# Fitting a minibinder to a Nicotiana protein, swap by swap

The surface covered by this binder was mostly helical, with aromatic and aliphatic side chains lying among positively charged arginines and lysines. It belonged to a reverse transcriptase zinc-binding domain-containing protein from Nicotiana. The binder, a 90-residue miniprotein, met it mainly through its second and third helices.

Target sequence: MDAGLSYEDIMNMQSCSIKNIYHRLRGRFEKVSWRRIVCHNTGCPRWTFILTVAAHGKLYTKDRLQKWGLQVDQKCVLCNQANETIQHLFFECTYAKALWSALLTWQGIRRPVAGWDEELRLAEKKTKRNTAAAELYKMTAATTVYHVWKERNTRIFQAKVTGWEAMSKKIIQEIHCRSTKHTTGILHRLDWYPV

Starting binder: SIEEIIDSLPLSPEAKKMVRFQIVQIMLLIEDYEEDGMSDEDLLMFAKFRIDDMIEQVDESDFDPEEKAIAKRVLKAALKAIEEFVEERR

The predicted pose of the binder on its target:
């Protein structure tokens, strides 16, 4: 089969291939226990992609980079309290934990933030039914994981810092910008910030 | 070498650090592709997504517009190199 993509196709895939990439990722993850939070996610495809990579344990966290020979200071730049691993970022890290806790509270979900494997399991349970709350949860989880990762990258390379309170407001604003017919009602009642 | 190429770029030390970090991640993606048995099509798809994310990081940085253009050109060249690598294996 000569189905390879040309260079021009690759450079232009960003906007046109979102559904195709989503379908490929979905097919690869049909047997995983966390597939619901990545399948049919109405958020930005970049959010869903980063969430999927994180759930696979394939984000290039500092522990992974060190195993592959890159010399890098292992300390988490978000909290400065522990070495960076996927499990630390999501959500043992005090920055990421505070952010996710605020967004759970914002959604009306009253539970403590758990470790990464448990959060993936809880997300699968939360999204069993295709409700407006489940759709919001999937979008919020993807957005949160994406922005924690993005803030980590920003802090490594730039002198810019966004506190978790400001990040929560940014996330809520981005979620409102992506409301759907299915989520419009619930989002009208969530037009506020938890901090 | 890639390090010599990056060092020759007309970039501030901070911008060079970002570009180096991004390129290393792209190289590790290629190694993950080989270890995980990822298809060539999936490699290209993941590379495009990773590079688009890196381009956004460049765009949102405080670097000068000329430095941003250089960094993005490097990232686009890396994507082209991955495409050529895949094409040569066919």
């Amino acid at each position: 089969m000569d189905a390879g993509l040309s260079y021009e196709d690759i450079m232009n895939m960003q906007s046109c291939s979102i559904k195709n990439i989503y379908h490929r990722l979905r097919g690869r993850f049909e047997k995983v226990s966390w597939r619901r939070i990545v399948c049919h996610n109405t958020g930005c495809p970049r959010w869903t992609f980063i969430l999927t990579v994180a759930a696979h344990g394939k984000l290039y966290t500092k522990d992974r980079l060190q195993k592959w020979g890159l010399q890098v200071d292992q300390k988490c730049v978000l909290c400065n309290q522990a070495n960076e691993t996927i499990q630390h970022l999501f959500f043992e890290c005090t920055y990421a934990k505070a952010l996710w806790s605020a967004l759970l509270t914002w959604q009306g979900i009253r539970r403590p933030v758990a470790g990464w494997d448990e959060e993936l399991r809880l997300a699968e349970k939360k999204t069993k039914r295709n409700t407006a709350a489940a759709e919001l949860y999937k979008m919020t989880a993807a957005t949160t994981v994406y922005h924690v990762w993005k803030e980590r990258n920003t802090r490594i390379f730039q002198a810019k810092v966004t506190g978790w309170e400001a990040m929560s407001k940014k996330i809520i604003q981005e979620i409102h910008c992506r409301s759907t017919k299915h989520t419009t009602g619930i989002l009208h009642r969530l037009d506020w910030y938890p901090v | 070498s890639i390090e010599e190429i990056i060092d020759s770029l007309p970039l501030s030390p901070e911008a060079k650090k970002m570009v180096r970090f991004q390129i290393v991640q792209i190289m590790l993606l290629i190694e993950d592709y080989e270890e995980d048995g990822m298809s060539d099509e999936d490699l290209l798809m993941f590379a495009k997504f990773r590079i688009d994310d890196m381009i956004e990081q460049v765009d949102e940085s405080d670097f000068d517009p000329e430095e941003k253009a250089i960094a993005k050109r490097v990232l686009k060249a890396a994507l082209k190199a991955i495409e050529e690598f895949v094409e040569e294996r066919r």

All structures and changes in binding described here came from computation, not from experiment. A script chose the swaps, and each variant was compared with the parent sequence, meaning the best design up to that point.

## The central contacts of helices 2 and 3

The swap p.Leu28Met, in binder helix 2, was predicted to improve binding. Leucine had rested against target Tyr60 and Trp68, and methionine kept both while also reaching Arg64 and Leu65. Its longer, unbranched side chain may have followed this patch more closely. The binder also shifted, bringing its Phe49 against target Gln14, and the variant became the parent sequence.

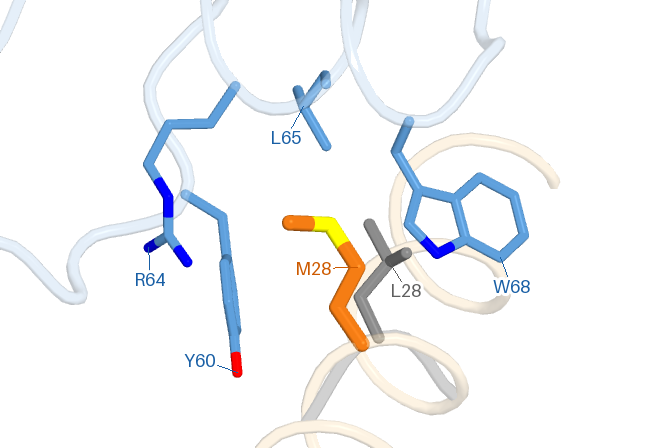
The p.Leu28Met swap beside target Tyr60, Arg64, Leu65 and Trp68, with the old side chain gray, the new one orange and target residues blue. Each close-up shows one of several predicted models, with close polar atoms joined by dashes; the description keeps to bonds found in a majority of the models.

Combining p.Gln25Leu in helix 2 with p.Phe49Pro in helix 3 was predicted to impair binding severely. Binder Gln25 had touched target Tyr60, while binder Phe49 had met Gln14 and the target's own Phe49. The variant could not be placed reliably and was dropped. Proline lacks the backbone amide hydrogen that a helix needs, making it a plausible culprit, but the swaps were not separated.

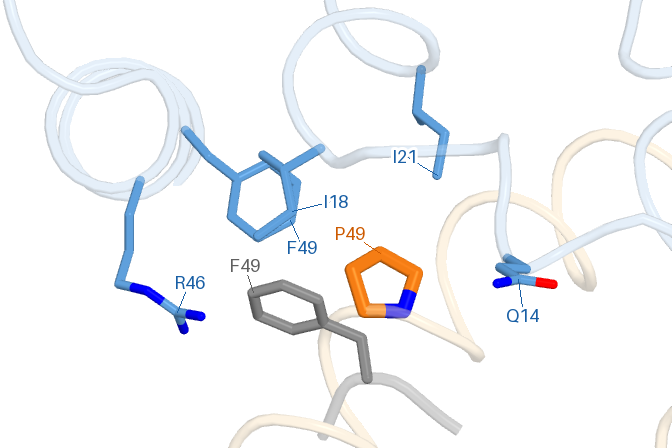
The p.Phe49Pro swap near target Gln14, Ile21 and Phe49.

On its own, p.Phe49Met was predicted to be neutral. Methionine still lay against target Phe49 and exchanged the Gln14 contact for Ile21, suggesting that a flexible hydrophobic chain could stand in for the ring. The parent sequence kept its phenylalanine.

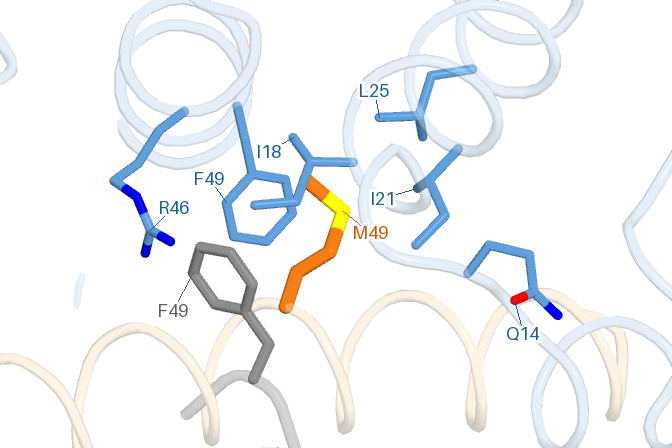
The p.Phe49Met swap with target Gln14, Ile21, Leu25 and Phe49.

A variant carrying p.Gln25Leu and p.Glu35Leu, both in helix 2, was much less likely to bind, by the model. Binder Gln25 had leaned on target Tyr60, whereas Glu35 had no consistent partner. No trustworthy complex emerged, and the pair was discarded. Its recurrence in a failed pair cast suspicion on p.Gln25Leu, although replacing the charged Glu35 with a greasy residue could also have done harm.

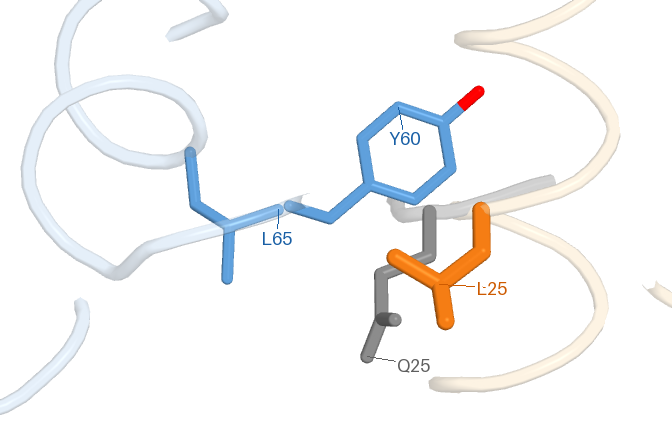
The p.Gln25Leu swap next to target Tyr60 and Leu65.

## Around target Arg46 and the neighboring contacts

In helix 3, p.Asp53Tyr was predicted to strengthen binding. Aspartate had only grazed target Arg46. Tyrosine settled against Arg46 and Trp149 and formed a hydrogen bond with Asn153, so it probably helped by offering both a broad ring and a polar tip. Elsewhere, binder Lys17 gained contact with target Phe157, and binder Asp62 gained a backbone hydrogen bond with target Gln158. The swap was carried forward.

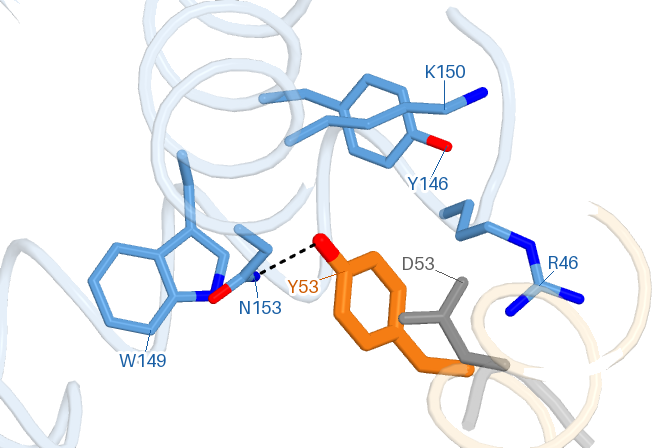
The p.Asp53Tyr swap among target Arg46, Tyr146, Trp149 and Asn153.

Together, p.Leu29Glu in helix 2 and p.Glu56Asp in helix 3 were predicted to be strongly deleterious. Binder Leu29 had made a backbone hydrogen bond with target Tyr60, and binder Glu56 had lain along target Arg46 in a salt bridge. With no dependable binding geometry for the variant, the cause stayed uncertain. Aspartate preserved the charge at position 56, so introducing a charge at position 29 seemed the more disruptive change. The parent sequence stood.

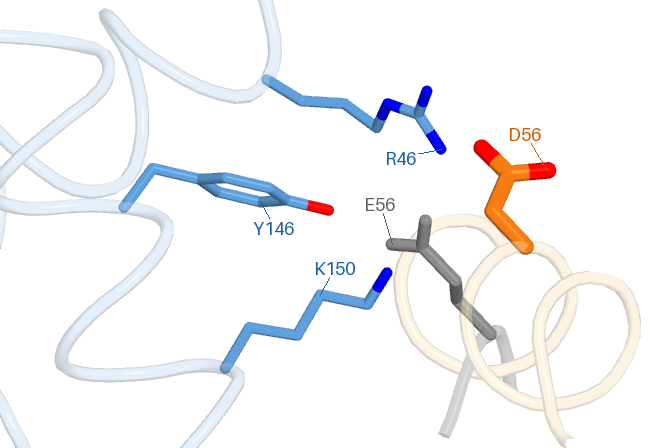
The p.Glu56Asp swap near target Arg46, Tyr146 and Lys150.

## The hydrophobic patches under both helices

The pair p.Met28Phe and p.Phe49Tyr was predicted to weaken binding greatly. In helix 2, Met28 had fitted among target Tyr60, Arg64, Leu65 and Trp68, and in helix 3, Phe49 had touched target Ile21 and Phe49. The model found no convincing arrangement afterward, and neither swap was kept. A rigid ring might have crowded the first site, or a hydroxyl might have been costly to bury in the second.

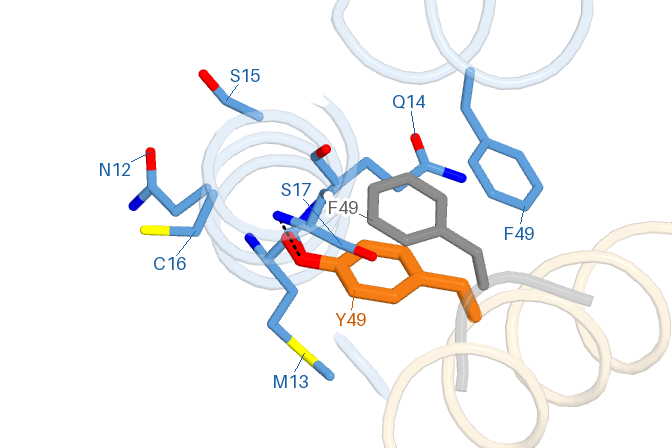
The p.Phe49Tyr swap with target Met13, Gln14, Ser17 and Phe49.

Near the start of helix 2, p.Lys17Leu with p.Met18Val made the design far less likely to bind, by the model. Both original side chains had reached target Phe157, and the variant, which was rejected, had no reliable placement. The shorter replacements may have fallen short of that ring, and valine is also a poorer helix former than methionine.

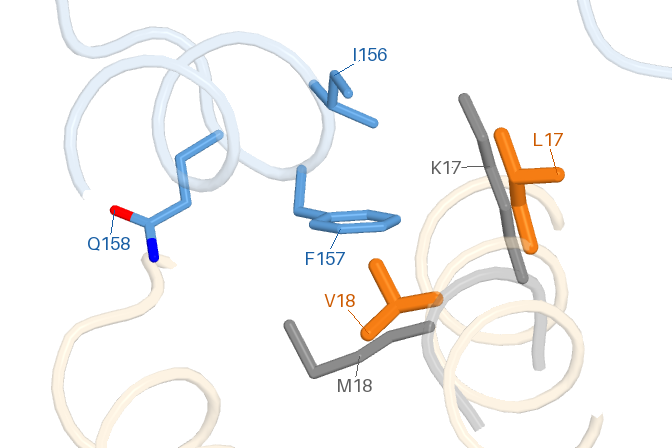
The p.Lys17Leu and p.Met18Val swaps beside target Ile156, Phe157 and Gln158.

The helix 3 swap p.Phe46Leu was predicted to leave binding about the same. Phenylalanine had touched target Leu25 and Phe49, while leucine touched Ile21 and Phe49. The binder shifted, and its own Phe49 lost contact with target Ile21. This looked like an even trade of hydrophobic contacts, and it was not adopted.

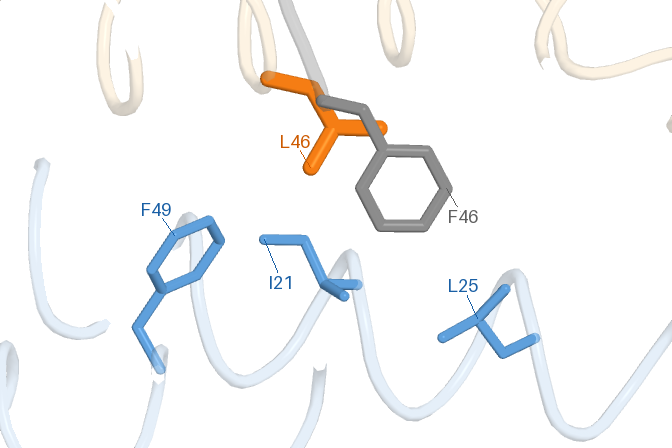
The p.Phe46Leu swap facing target Ile21, Leu25 and Phe49.

In the same helix, p.Phe46Met with p.Glu56Asp was predicted to be beneficial. Methionine kept target Phe49 and traded Leu25 for Ile21. Aspartate held the salt bridge to target Arg46 but gave up glutamate's additional packing against it. Leucine at position 46 had found the same partners without a gain, so the contacts did not explain the improvement, and neither swap could be credited alone. Both entered the parent sequence. The result also pointed toward p.Leu29Glu as the problem in the earlier pair.

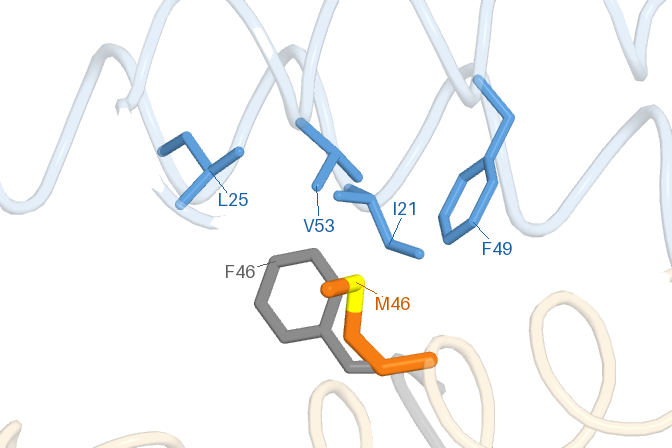
The p.Phe46Met swap with target Ile21, Leu25, Phe49 and Val53.

## Beside the target's lysines and arginines

A variant with p.Phe21Tyr in helix 2 and p.Glu60Arg in helix 3 was predicted to impair binding sharply. Binder Phe21 had nestled among target Leu65, Leu70, Val72 and Phe157, and tyrosine lost Leu70. Binder Glu60 had formed a salt bridge with target Lys150 and a backbone hydrogen bond with Lys160. Arginine still touched Lys150 but placed a positive charge near both it and Arg46. Binder Met46 and Phe49 lost contacts as well. Repulsion was a likely contributor, though the new hydroxyl could have shared the blame, and the pair was dropped.

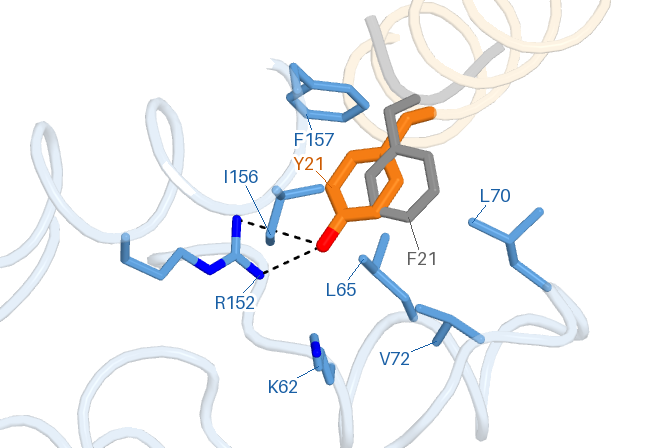
The p.Phe21Tyr swap among target Leu65, Leu70, Val72 and Phe157.

The swap p.Met45Glu, in helix 3, was predicted to be neutral. Methionine had covered target Ser17, Asn20 and Ile21, whereas glutamate kept only Ile21, a contact that binder Met46 now lost. The reduced packing apparently cost little, perhaps because an acid suited this generally basic surface. Methionine stayed.

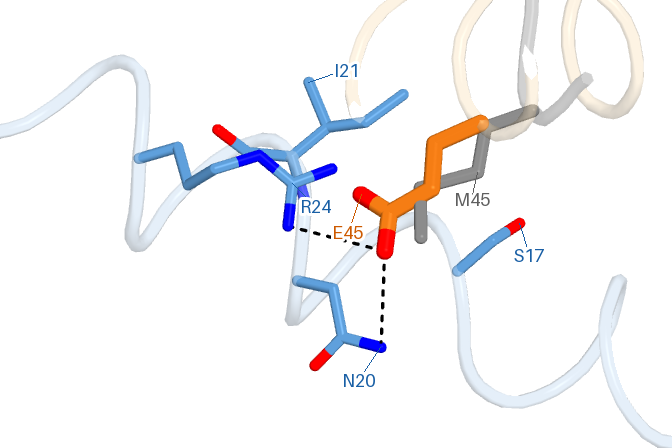
The p.Met45Glu swap near target Ser17, Asn20, Ile21 and Arg24.

Further along helix 3, p.Arg50Ile was predicted to weaken binding. Arginine had stretched across target Phe49 and Tyr60 and donated a hydrogen bond to the backbone of Lys58. Isoleucine retained only Phe49, presumably lacking the reach as well as the polar end needed for the rest. It was not kept.

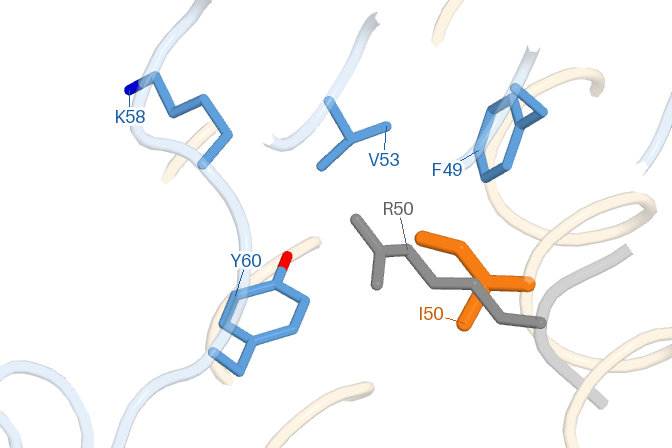
The p.Arg50Ile swap with target Phe49, Val53, Lys58 and Tyr60.

Pairing p.Asp32Glu in helix 2 with p.Glu41Leu in helix 3 was predicted to improve binding. Binder Glu32 preserved the hydrogen bond to target Tyr60 and the salt bridge to Arg64, gave up the bridge to Lys58, and added packing against Tyr60. At binder position 41, a salt bridge with target Arg24 gave way to packing on Met13 and Arg24. Added nonpolar contact may have outweighed the lost charge pairs, which often contribute little when exposed to water. Both swaps were carried forward, with their separate effects unknown.

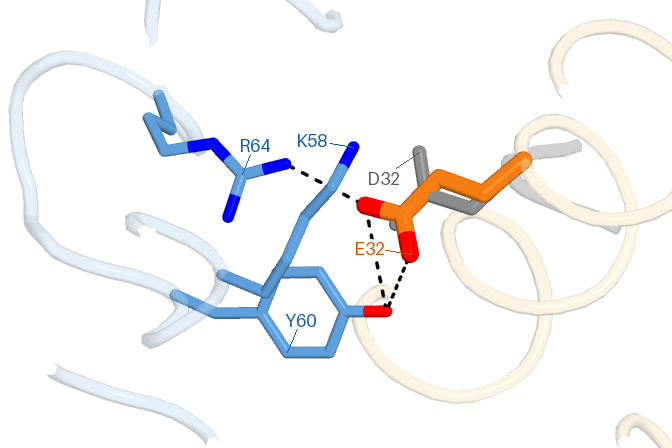
The p.Asp32Glu swap beside target Lys58, Tyr60 and Arg64.

Applied to this new parent sequence, p.Arg50Ile was again predicted to be deleterious. Arginine's contacts with target Phe49, Tyr60 and the Lys58 backbone dwindled to a faint touch on Tyr60. Binder Asp42 and Ser61 gained contacts, but Leu29 and Gly37 lost backbone hydrogen bonds and Glu32 no longer packed against target Tyr60. Arginine, which was retained, thus seemed to help organize its surroundings.

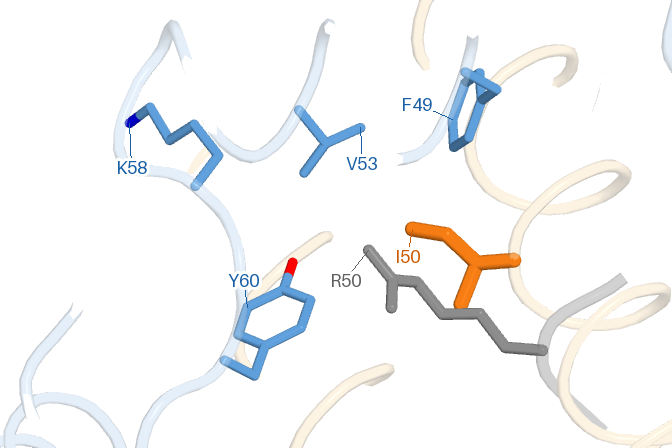
The p.Arg50Ile swap facing target Phe49, Lys58 and Tyr60.

## The outer edge and the middle of helix 3

In helix 4, p.Val86Tyr was predicted to weaken binding by a large margin. Neither valine nor tyrosine made a lasting contact with the target, so there was no direct explanation. Although binder Ser61 gained target Gln158, binder Arg50 lost target Phe49 and Lys58, and binder Tyr53 lost target Trp149. The bulky ring may have disturbed how the binder's helices fitted together. The variant was set aside.

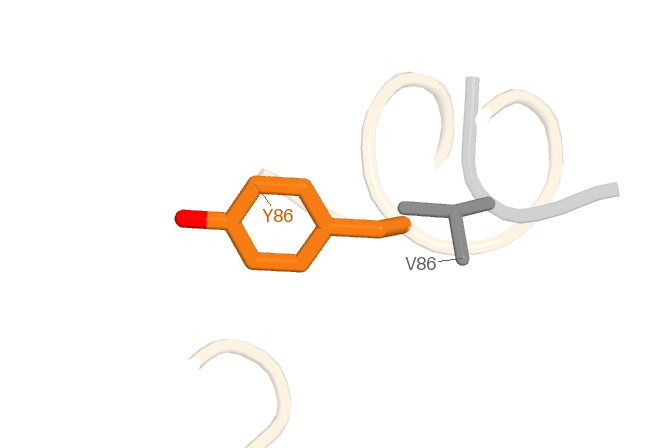
The p.Val86Tyr swap, with no target residue close enough to be drawn.

Back in helix 3, p.Phe49Met was predicted to make little difference. Methionine kept target Phe49 but not Ile21. Binder Met45 and Lys48 picked up target Leu25 and Met13, respectively, while binder Gly37 lost its backbone hydrogen bond with target Arg28. These changes seemed to cancel, and the parent sequence was unchanged.

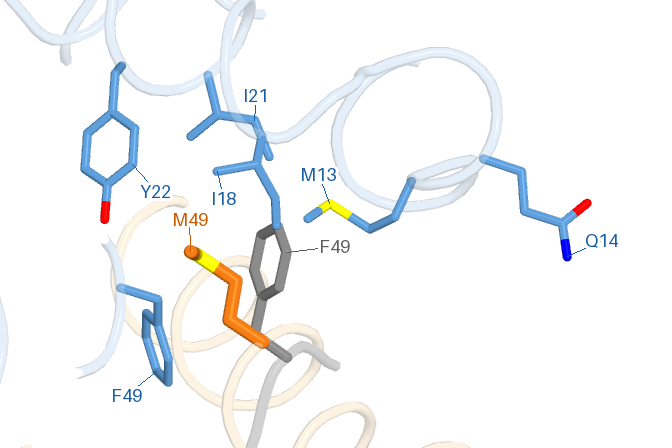
The p.Phe49Met swap near target Met13, Ile18, Ile21 and Phe49.

## The whole interface

The best design carried p.Leu28Met, p.Asp32Glu, p.Glu41Leu, p.Phe46Met, p.Asp53Tyr and p.Glu56Asp. It was predicted to bind far better than the starting binder, and its interface was modelled with confidence.

Final binder: SIEEIIDSLPLSPEAKKMVRFQIVQIMMLIEEYEEDGMSDLDLLMMAKFRIDYMIDQVDESDFDPEEKAIAKRVLKAALKAIEEFVEERR

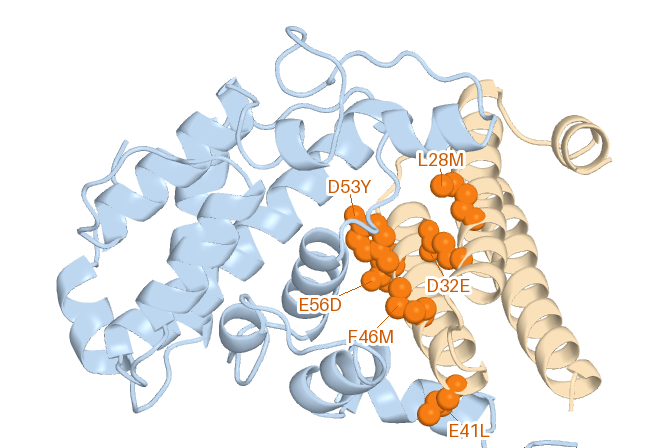
The final complex, with the target pale blue, the binder pale orange and the side chains that differ from the start as orange spheres.

On binder helix 2, the predictions favored a flexible hydrophobic side chain at position 28, against target Tyr60 and Trp68, with an acid at position 32 to meet target Arg64. Binder Lys17, Met18 and Phe21 covered target Phe157, while binder Gln25 and Leu29 adjoined target Tyr60. These looked worth preserving, although they were changed only in paired swaps.

On helix 3, the predictions favored tyrosine at position 53, beside target Trp149 and Asn153, and a long hydrogen-bond donor, arginine, at position 50. Position 46 accepted phenylalanine, leucine or methionine, and position 49 accepted phenylalanine or methionine. Leucine at position 41 was favored in company with Glu32, and acids at positions 56 and 60 complemented target Arg46 and Lys150.

The clearest things to avoid were a short nonpolar residue at binder position 50 and a bulky ring at position 86, even though it lay off the interface. Less directly, the predictions for paired swaps argued against proline within helix 3, an acid at position 29 and a positive charge at position 60.